A nanobody against a BON domain protein

The target is a BON domain protein from Symmachiella, possibly one domain of it: MPGLVREDRKRNRLNSRDAEIEESVLENLRATSISFGESIACQCQDGRLVLTGTLPSYYHKQLAQEIAGQVEGVRVVINQIQVDFAKSSRPR

The starting binder is a 115-residue nanobody: EVQLVESGGGLVQAGESLRLSCAASGSTSNILVWGWYRQPPGKQREGVAAILKSGTTIYAESVKGRFAISKANAKNTVYLQMNSLRPEDTAVYYCKVGQGGRGYWGQGTQVTVSS

The predicted pose of the binder on its target:
């Protein structure tokens, strides 16, 4: 990997309000389903919340978006979660 | 803490309707989301319907147009109206709530739909 400096990503992490929003979103997702907490990541910049990860259905993708949008400080949700219909048979 | 009790399950024939109830007790203020999940025989538990604090409803594609989730705030009760039932709707149905970063589950109620 080249030693490229990622200053713009580091600046995105300086806002403590955004970090609080990210934590609140993840806590609420975990409370809804344990697999949300394990399968979803988020990044917030100035109230713009990006969701990433993989979920097994469009139902779960939509639910994650709506739960995240209820968190105070989230102005818009950019839902980049991928839906993978391959069923996980492993218990969670 | 929140305690949940499901009721309303039973044996019905295809095409019939059932209404499930989920009564919440305990510290029920500020519940973020109410959800119905189901576990069909030999399968993993799957989401069916949710109603958020905002009133927004979400449904699994397989039940959209047939099932309706609602809540009666005065009774701390959430309902799942299940119309046009099919054999594949056979499952144990569970109520779940999300509150303050925590999730609470009911014990489940059996729904069996015969051909």
């Amino acid at each position: 990997m080249p030693g490229l400096v990622r200053e713009d990503r580091k600046r995105n992490r300086l806002n403590s309000r955004d970090a609080e929003i990210e934590e609140s979103v993840l806590e609420n997702l975990r409370a809804t389903s344990i697999s949300f907490g394990e399968s979803i990541a988020c990044q917030c910049q100035d109230g713009r919340l990006v969701l990433t990860g993989t979920l097994p259905s469009y139902y779960h993708k939509q639910l994650a978006q709506e739960i995240a949008g209820q968190v105070e400080g989230v102005r818009v949700v950019i839902n980049q979660i991928q839906v993978d219909f391959a069923k996980s048979s492993r218990p969670r | 803490e929140v305690q949940l009790v499901e009721s309303g399950g039973g044996l019905v024939q295809a095409g019939e309707s059932l209404r499930l109830s989920c009564a919440a007790s305990g510290s029920t203020s500020n519940i973020l989301v109410w959800g119905w999940y189901r576990q069909p025989p030999g399968k993993q538990r799957e989401g069916v319907a949710a109603i958020l604090k905002s009133g927004t409803t979400i449904y699994a594609e397989s039940v959209k147009g047939r099932f309706a989730i609602s809540k009666a705030n005065a009774k701390n009760t959430v309902y799942l109206q299940m119309n046009s039932l099919r054999p594949e709707d056979t499952a144990v149905y569970y109520c779940k709530v999300g509150q303050g970063g925590r999730g609470y589950w009911g014990q489940g109620t059996q729904v069996t739909v015969s051909s």

The site is mostly helical, covering the target's Asn28 to Thr32 and a face running from Tyr59 to Gln70, with loop residues Ser33 and Arg90 to Arg92 alongside. The binder's CDR2 lies against that face, while CDR1 and CDR3 meet the shorter stretch. Numbering is sequential along each chain and follows no antibody scheme.

All structures and outcomes here are computed, and none has been confirmed by experiment. Each trial mutates the binder and is compared with the baseline, the best design so far.

Trial 1 makes Ala50→Val/Leu52→Arg/Ile58→Thr/Arg102→Ile, and predicted binding is far weaker. In CDR2, Leu52 had packed against the target's Glu66 and Gln70, and Ile58 against its Tyr59, Gln62, Leu63 and Glu66. Ala50 and CDR3's Arg102 only brushed the target. The variant has no reliable pose, so blaming the loss of hydrophobic side chains at 52 and 58 is an inference.

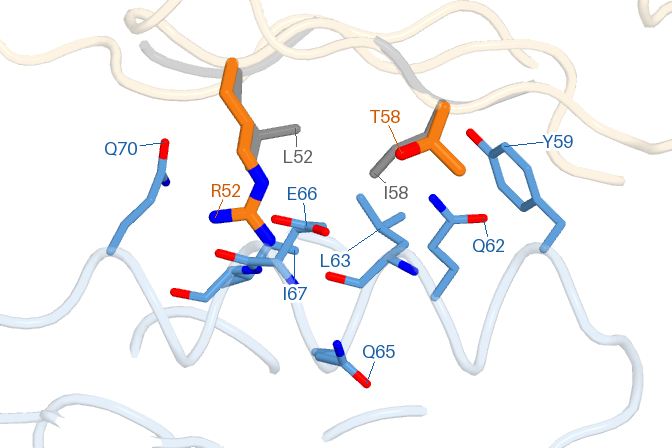
Leu52→Arg/Ile58→Thr laid onto the baseline pose near the target's Tyr59, Leu63, Glu66 and Gln70, with old side chains gray, new ones orange and target residues blue. Here and below, any dashes link polar atoms that lie close in one sampled model; some don't hold up in repeat predictions, and the text doesn't count them.

Trial 2, Lys53→Thr/Ser54→Asn/Ile58→Phe/Tyr59→Phe, all in CDR2, is predicted to weaken binding greatly. Lys53 had a backbone hydrogen bond with the target's Gln70, while the binder's Ser54 and Tyr59 made only glancing contact. A rigid ring may not fit where Ile58 sat, but no dependable complex emerges to show it.

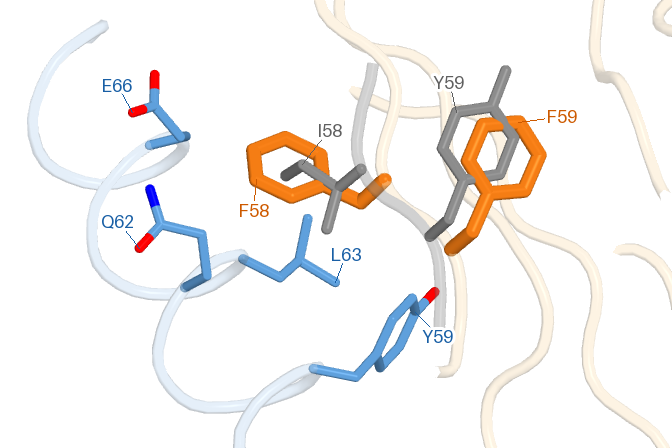
Ile58→Phe/Tyr59→Phe beside the target's Tyr59, Gln62, Leu63 and Glu66.

With Ala50→Val/Leu52→Ile in trial 3, predicted binding is weaker. Val50 now packs on the target's Leu63 and Ile52 keeps the leucine's partners, but the binder's Lys96, in CDR3, stops packing on the target's Thr32. Both new side chains branch close to the backbone, which might shift how the binder sits.

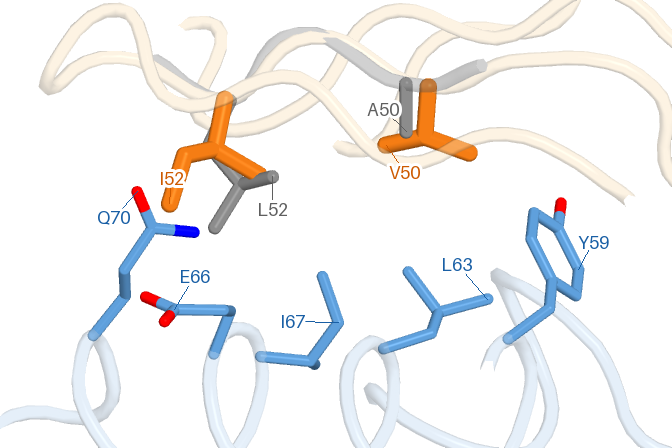
Leu52→Ile/Ala50→Val near the target's Leu63, Glu66 and Gln70.

Trial 4 tries Leu32→Arg/Lys96→Tyr, which is predicted to weaken binding. In CDR1, Arg32 trades the leucine's packing on the target's Asn28 for a hydrogen bond and leans on its Ala31. Lys96 had hydrogen-bonded to the target backbone at Ala31 and Thr32, whereas Tyr96 bonds at Thr32, Ser33 and Ile34. The contacts look ample and do not explain the decline.

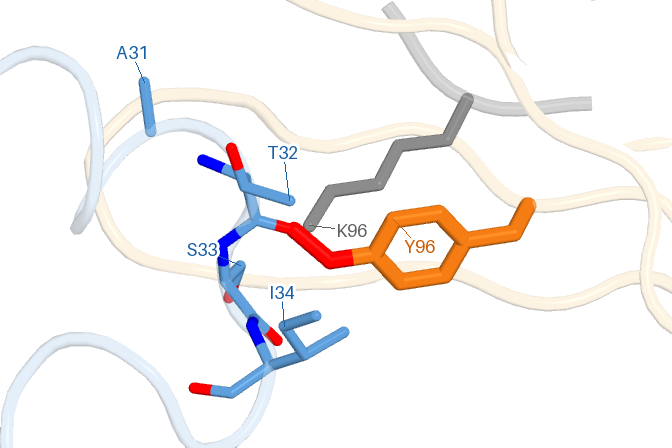
Lys96→Tyr beside the target's Ala31, Thr32, Ser33 and Ile34.

Trial 5 takes Ser54→Asn/Tyr59→Phe, and predicted binding is stronger, making this the baseline. Where serine only grazed the target's Gln70, Asn54 packs against it and forms a backbone hydrogen bond. The binder's Phe59 stays peripheral, and Lys96 loses its bond to the target's Ala31. The closer fit at Gln70 is the likelier benefit, though the mutations are not separated. Both also appeared in trial 2, which points to Lys53→Thr or Ile58→Phe as the trouble there.

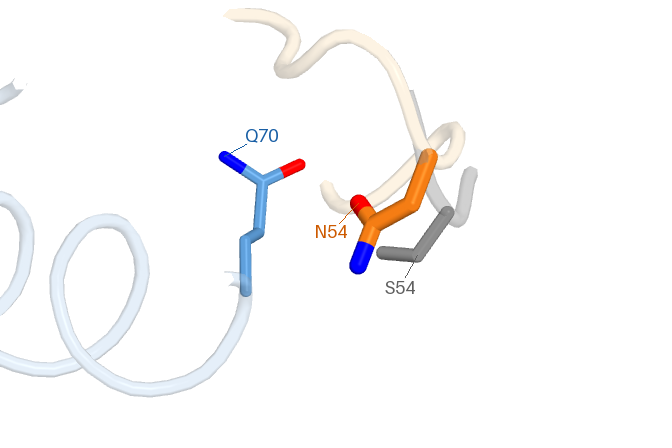
Ser54→Asn next to the target's Gln70.

Leu52→Phe/Phe59→Tyr, in trial 6, leaves predicted binding about the same, and the baseline stands. Leu52 by now packs on the target's Glu66, Ile67 and Gln70, and the phenyl ring extends this to Leu63. The binder's restored Tyr59 makes only light contact, and Asn54 bonds to Gln70 in a different way. There appears to be room for a nonpolar ring at 52.

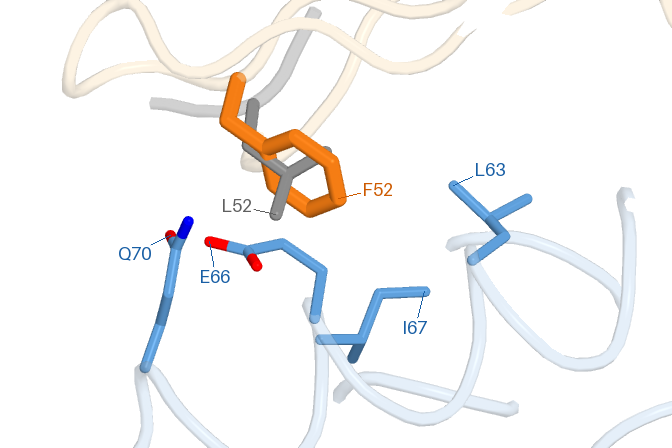
Leu52→Phe against the target's Leu63, Glu66, Ile67 and Gln70.

In trial 7, Leu52→Gly/Arg102→Leu, predicted binding is much weaker. Glycine removes the side chain that covered the target's Glu66, Ile67 and Gln70, while Arg102 had merely skimmed its Ala31. No pose can be trusted, but lost packing at 52 is the natural suspect.

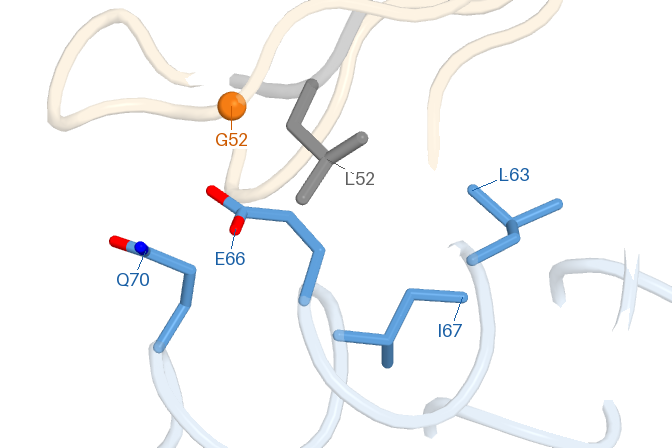
Leu52→Gly near the target's Leu63, Glu66, Ile67 and Gln70.

Trial 8 introduces Leu32→Gln/Leu52→Asn and is predicted to weaken binding sharply. Polar amides replace the leucines that rested on the target's Asn28 and around its Ile67, and the binder finds no convincing placement. Amides are costly to bury without hydrogen-bond partners, which could matter at either position.

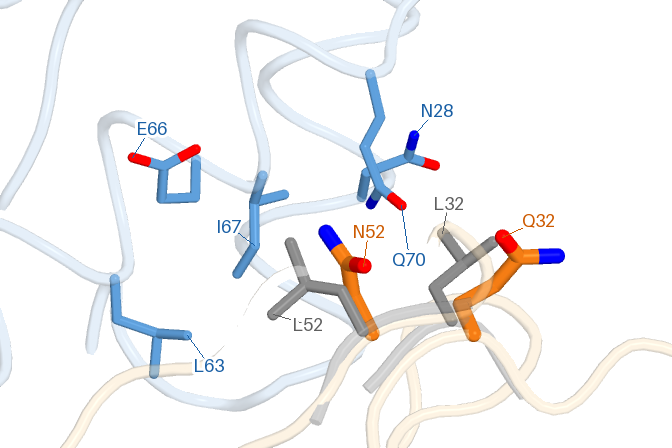
Leu52→Asn/Leu32→Gln laid onto the baseline pose, near the target's Asn28, Glu66, Ile67 and Gln70.

For Ile58→Leu/Gly103→Leu, trial 9, predicted binding is far weaker. Leucine keeps the hydrophobicity of Ile58 but changes the shape presented to the target's Tyr59, Gln62, Leu63 and Glu66. Gly103, in CDR3, had no steady contact, though a larger residue could disturb the loop. With the pose uncertain, either mutation may be responsible.

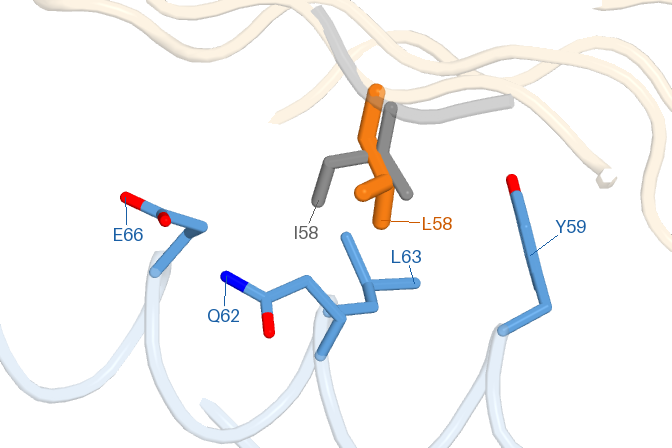
Ile58→Leu beside the target's Tyr59, Gln62, Leu63 and Glu66.

Trial 10 alters CDR3 with Gly98→Ala/Gly101→Thr. Predicted binding is stronger, and the pair joins the baseline. Both glycines had scarcely reached the target's Ala31. Ala98 now packs on Ala31 and Thr32, while Thr101 remains marginal. The added methyl at 98 plausibly fills a small gap, and replacing glycines may also steady the loop.

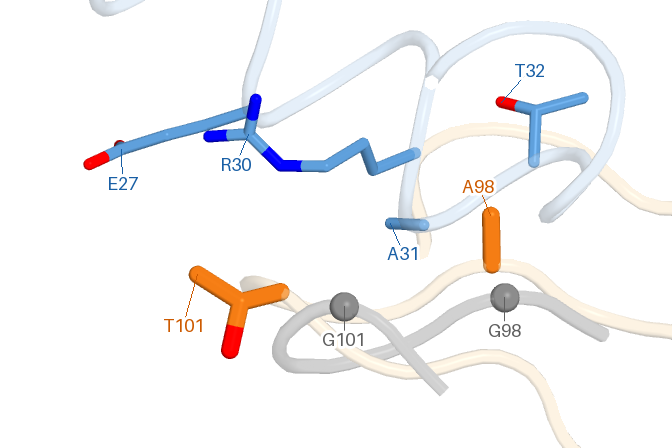
Gly98→Ala/Gly101→Thr near the target's Glu27, Arg30, Ala31 and Thr32.

Thr57→Ala/Ala98→Leu/Gly100→Asn/Thr101→Gly, trial 11, is predicted to weaken binding. Leu98 reaches the target's Asn28 and Ile67 and keeps Ala31, but gives up Thr32. Asn100 loses the glycine's faint contacts, Gly101 only brushes the surface, and position 57 in CDR2 stays clear of it. Lys96 regains contacts with the target's Ala31 and Thr32, so CDR3 seems to resettle, perhaps because leucine is too large at 98.

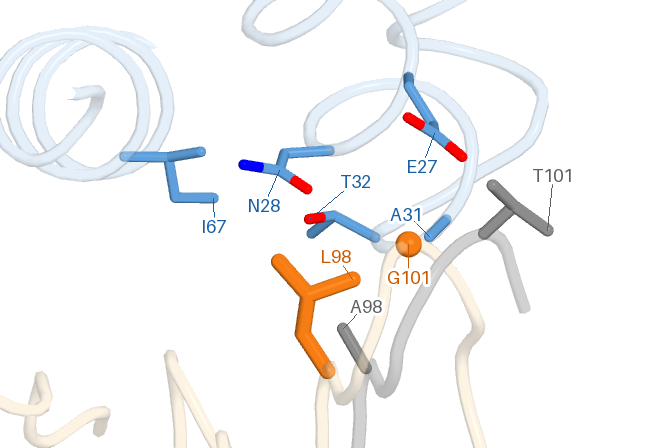
Ala98→Leu/Thr101→Gly near the target's Asn28, Ala31, Thr32 and Ile67.

Trial 12 makes Leu32→Asp/Asn54→Gln, with far weaker predicted binding. Asp32 gains a backbone hydrogen bond with the target's Gln70 but abandons the leucine's packing on Asn28 and Ile67. The longer Gln54 loses its bond to Gln70 and hardly meets it, and the binder's framework Gln44 leaves the target's Ser89. A charge in place of nonpolar packing and an overlong amide could both contribute.

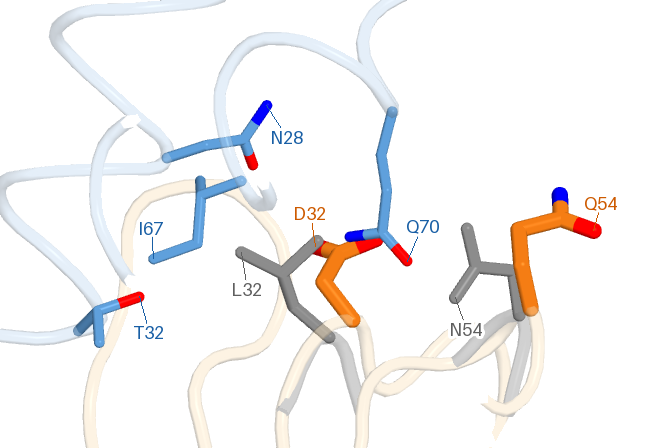
Leu32→Asp/Asn54→Gln near the target's Asn28, Ile67 and Gln70.

Leu52→Tyr/Asn54→Tyr follows in trial 13, and predicted binding is much weaker. The variant yields no credible pose. Since phenylalanine was tolerated at 52, a ring there is probably not the problem in itself. The extra hydroxyl may be, or a bulky Tyr54 where asparagine had bonded to the target's Gln70.

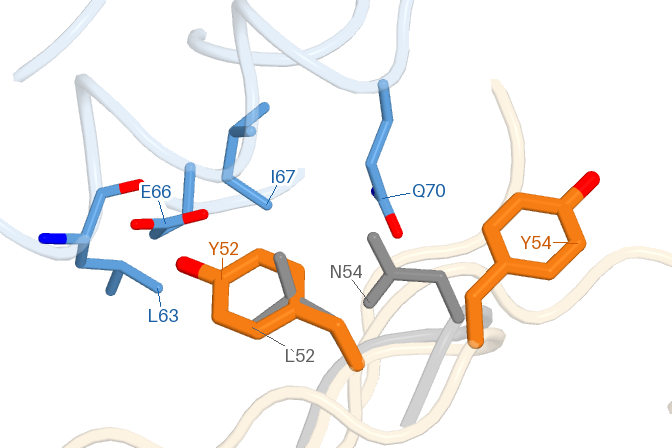
Leu52→Tyr/Asn54→Tyr laid onto the baseline pose, near the target's Leu63, Glu66, Ile67 and Gln70.

Trial 14, Lys96→Tyr/Thr101→Tyr, is predicted to weaken binding. Tyr96 keeps the lysine's bond to the target backbone at Thr32, packs there and adds a bond at Ala31. Tyr101 packs on and hydrogen-bonds to the target's Glu27. As in trial 4, the contacts do not account for the result. Lysine's positive charge may suit these backbone carbonyls better, although Tyr96 is not tested alone.

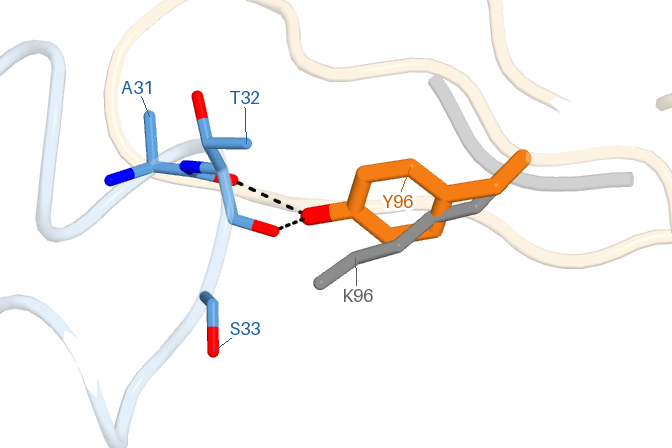
Lys96→Tyr beside the target's Ala31, Thr32 and Ser33.

With Val33→Phe/Gly103→Tyr in trial 15, predicted binding is far weaker. In CDR1, Phe33 meets the same target residues as valine, Thr32 and Ile67. Gly103 in this baseline has a backbone-to-backbone hydrogen bond with the target's Ala31. Tyr103 replaces it with packing on Ala31 and Ile34, and the binder's Ala98 comes off Thr32. The rings may crowd this part of the site.

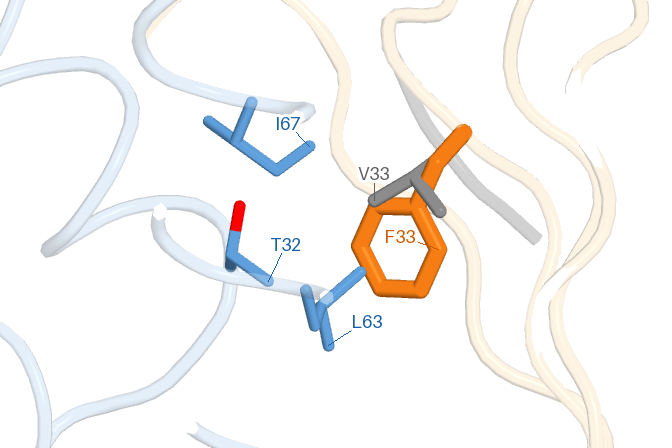
Val33→Phe against the target's Thr32, Leu63 and Ile67.

Trial 16 combines Val33→Leu/Leu52→Phe/Gly55→Asp/Gly103→Pro. Predicted binding is stronger, and this becomes the baseline. Leu33 keeps the packing on the target's Thr32 and Ile67, Phe52 again reaches its Leu63, and Asp55 in CDR2 makes no steady contact. Pro103 exchanges the glycine's hydrogen bond for packing on the target's Ala31 and Thr32, and may stiffen CDR3. The backbone bonds of Lys53 and Asn54 with Gln70 go, as does Gln44's contact with Ser89, but Asn54 bonds to Gln70 anew. No single mutation can take the credit, and Phe52 brought no gain in trial 6.

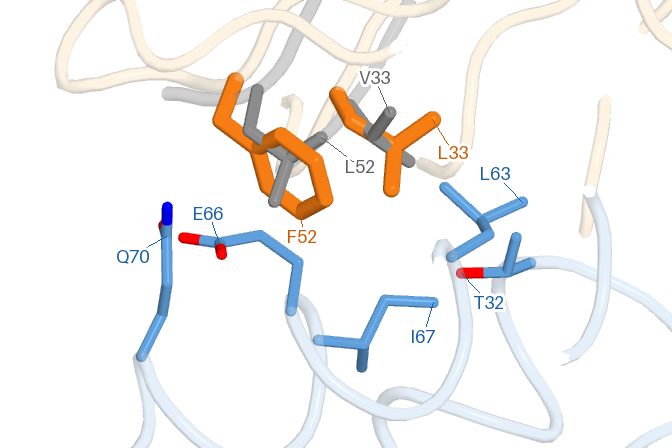
Leu52→Phe/Val33→Leu against the target's Thr32, Leu63, Glu66, Ile67 and Gln70.

This design is the best overall, with far stronger predicted binding than the start and a confidently modelled interface. It carries Val33→Leu/Leu52→Phe/Ser54→Asn/Gly55→Asp/Tyr59→Phe/Gly98→Ala/Gly101→Thr/Gly103→Pro.

Its sequence is: EVQLVESGGGLVQAGESLRLSCAASGSTSNILLWGWYRQPPGKQREGVAAIFKNDTTIFAESVKGRFAISKANAKNTVYLQMNSLRPEDTAVYYCKVAQGTRPYWGQGTQVTVSS

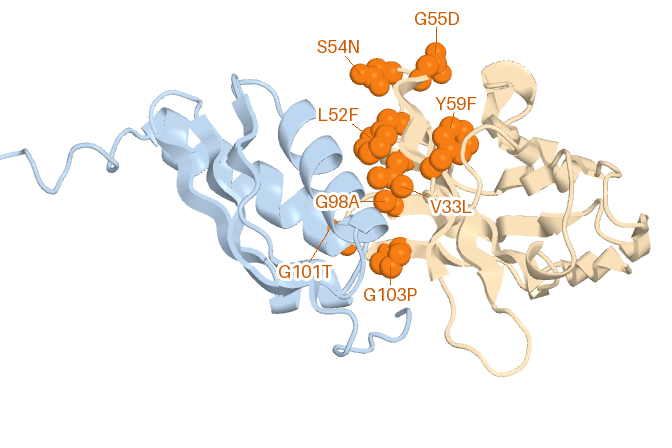
The final complex, with the target pale blue, the binder pale orange and side chains that differ from the start as orange spheres.

Against the target's Tyr59 to Gln70 face, the predictions favor nonpolar CDR2 side chains: isoleucine at 58 and leucine or phenylalanine at 52, with asparagine at 54 to bond with Gln70. Around the target's Asn28, Thr32 and Ile67, they favor leucine at binder position 32 and valine or leucine at 33. At the target's Ala31 and Thr32, they favor compact Ala98 and Pro103, with Lys96 bonding to the backbone. The binder's framework completes the modelled interface, Ala49 through a backbone bond with the target's Tyr59, and Arg45 and Trp105 by packing on its Pro91.

Because mutations always came in groups, the cautions are inferences. The predictions disfavor polar or charged residues at binder positions 32 and 52, glycine at 52, replacing Ile58, longer side chains at 54, and bulky ones at 33, 96, 98 and 103, even when they add contacts.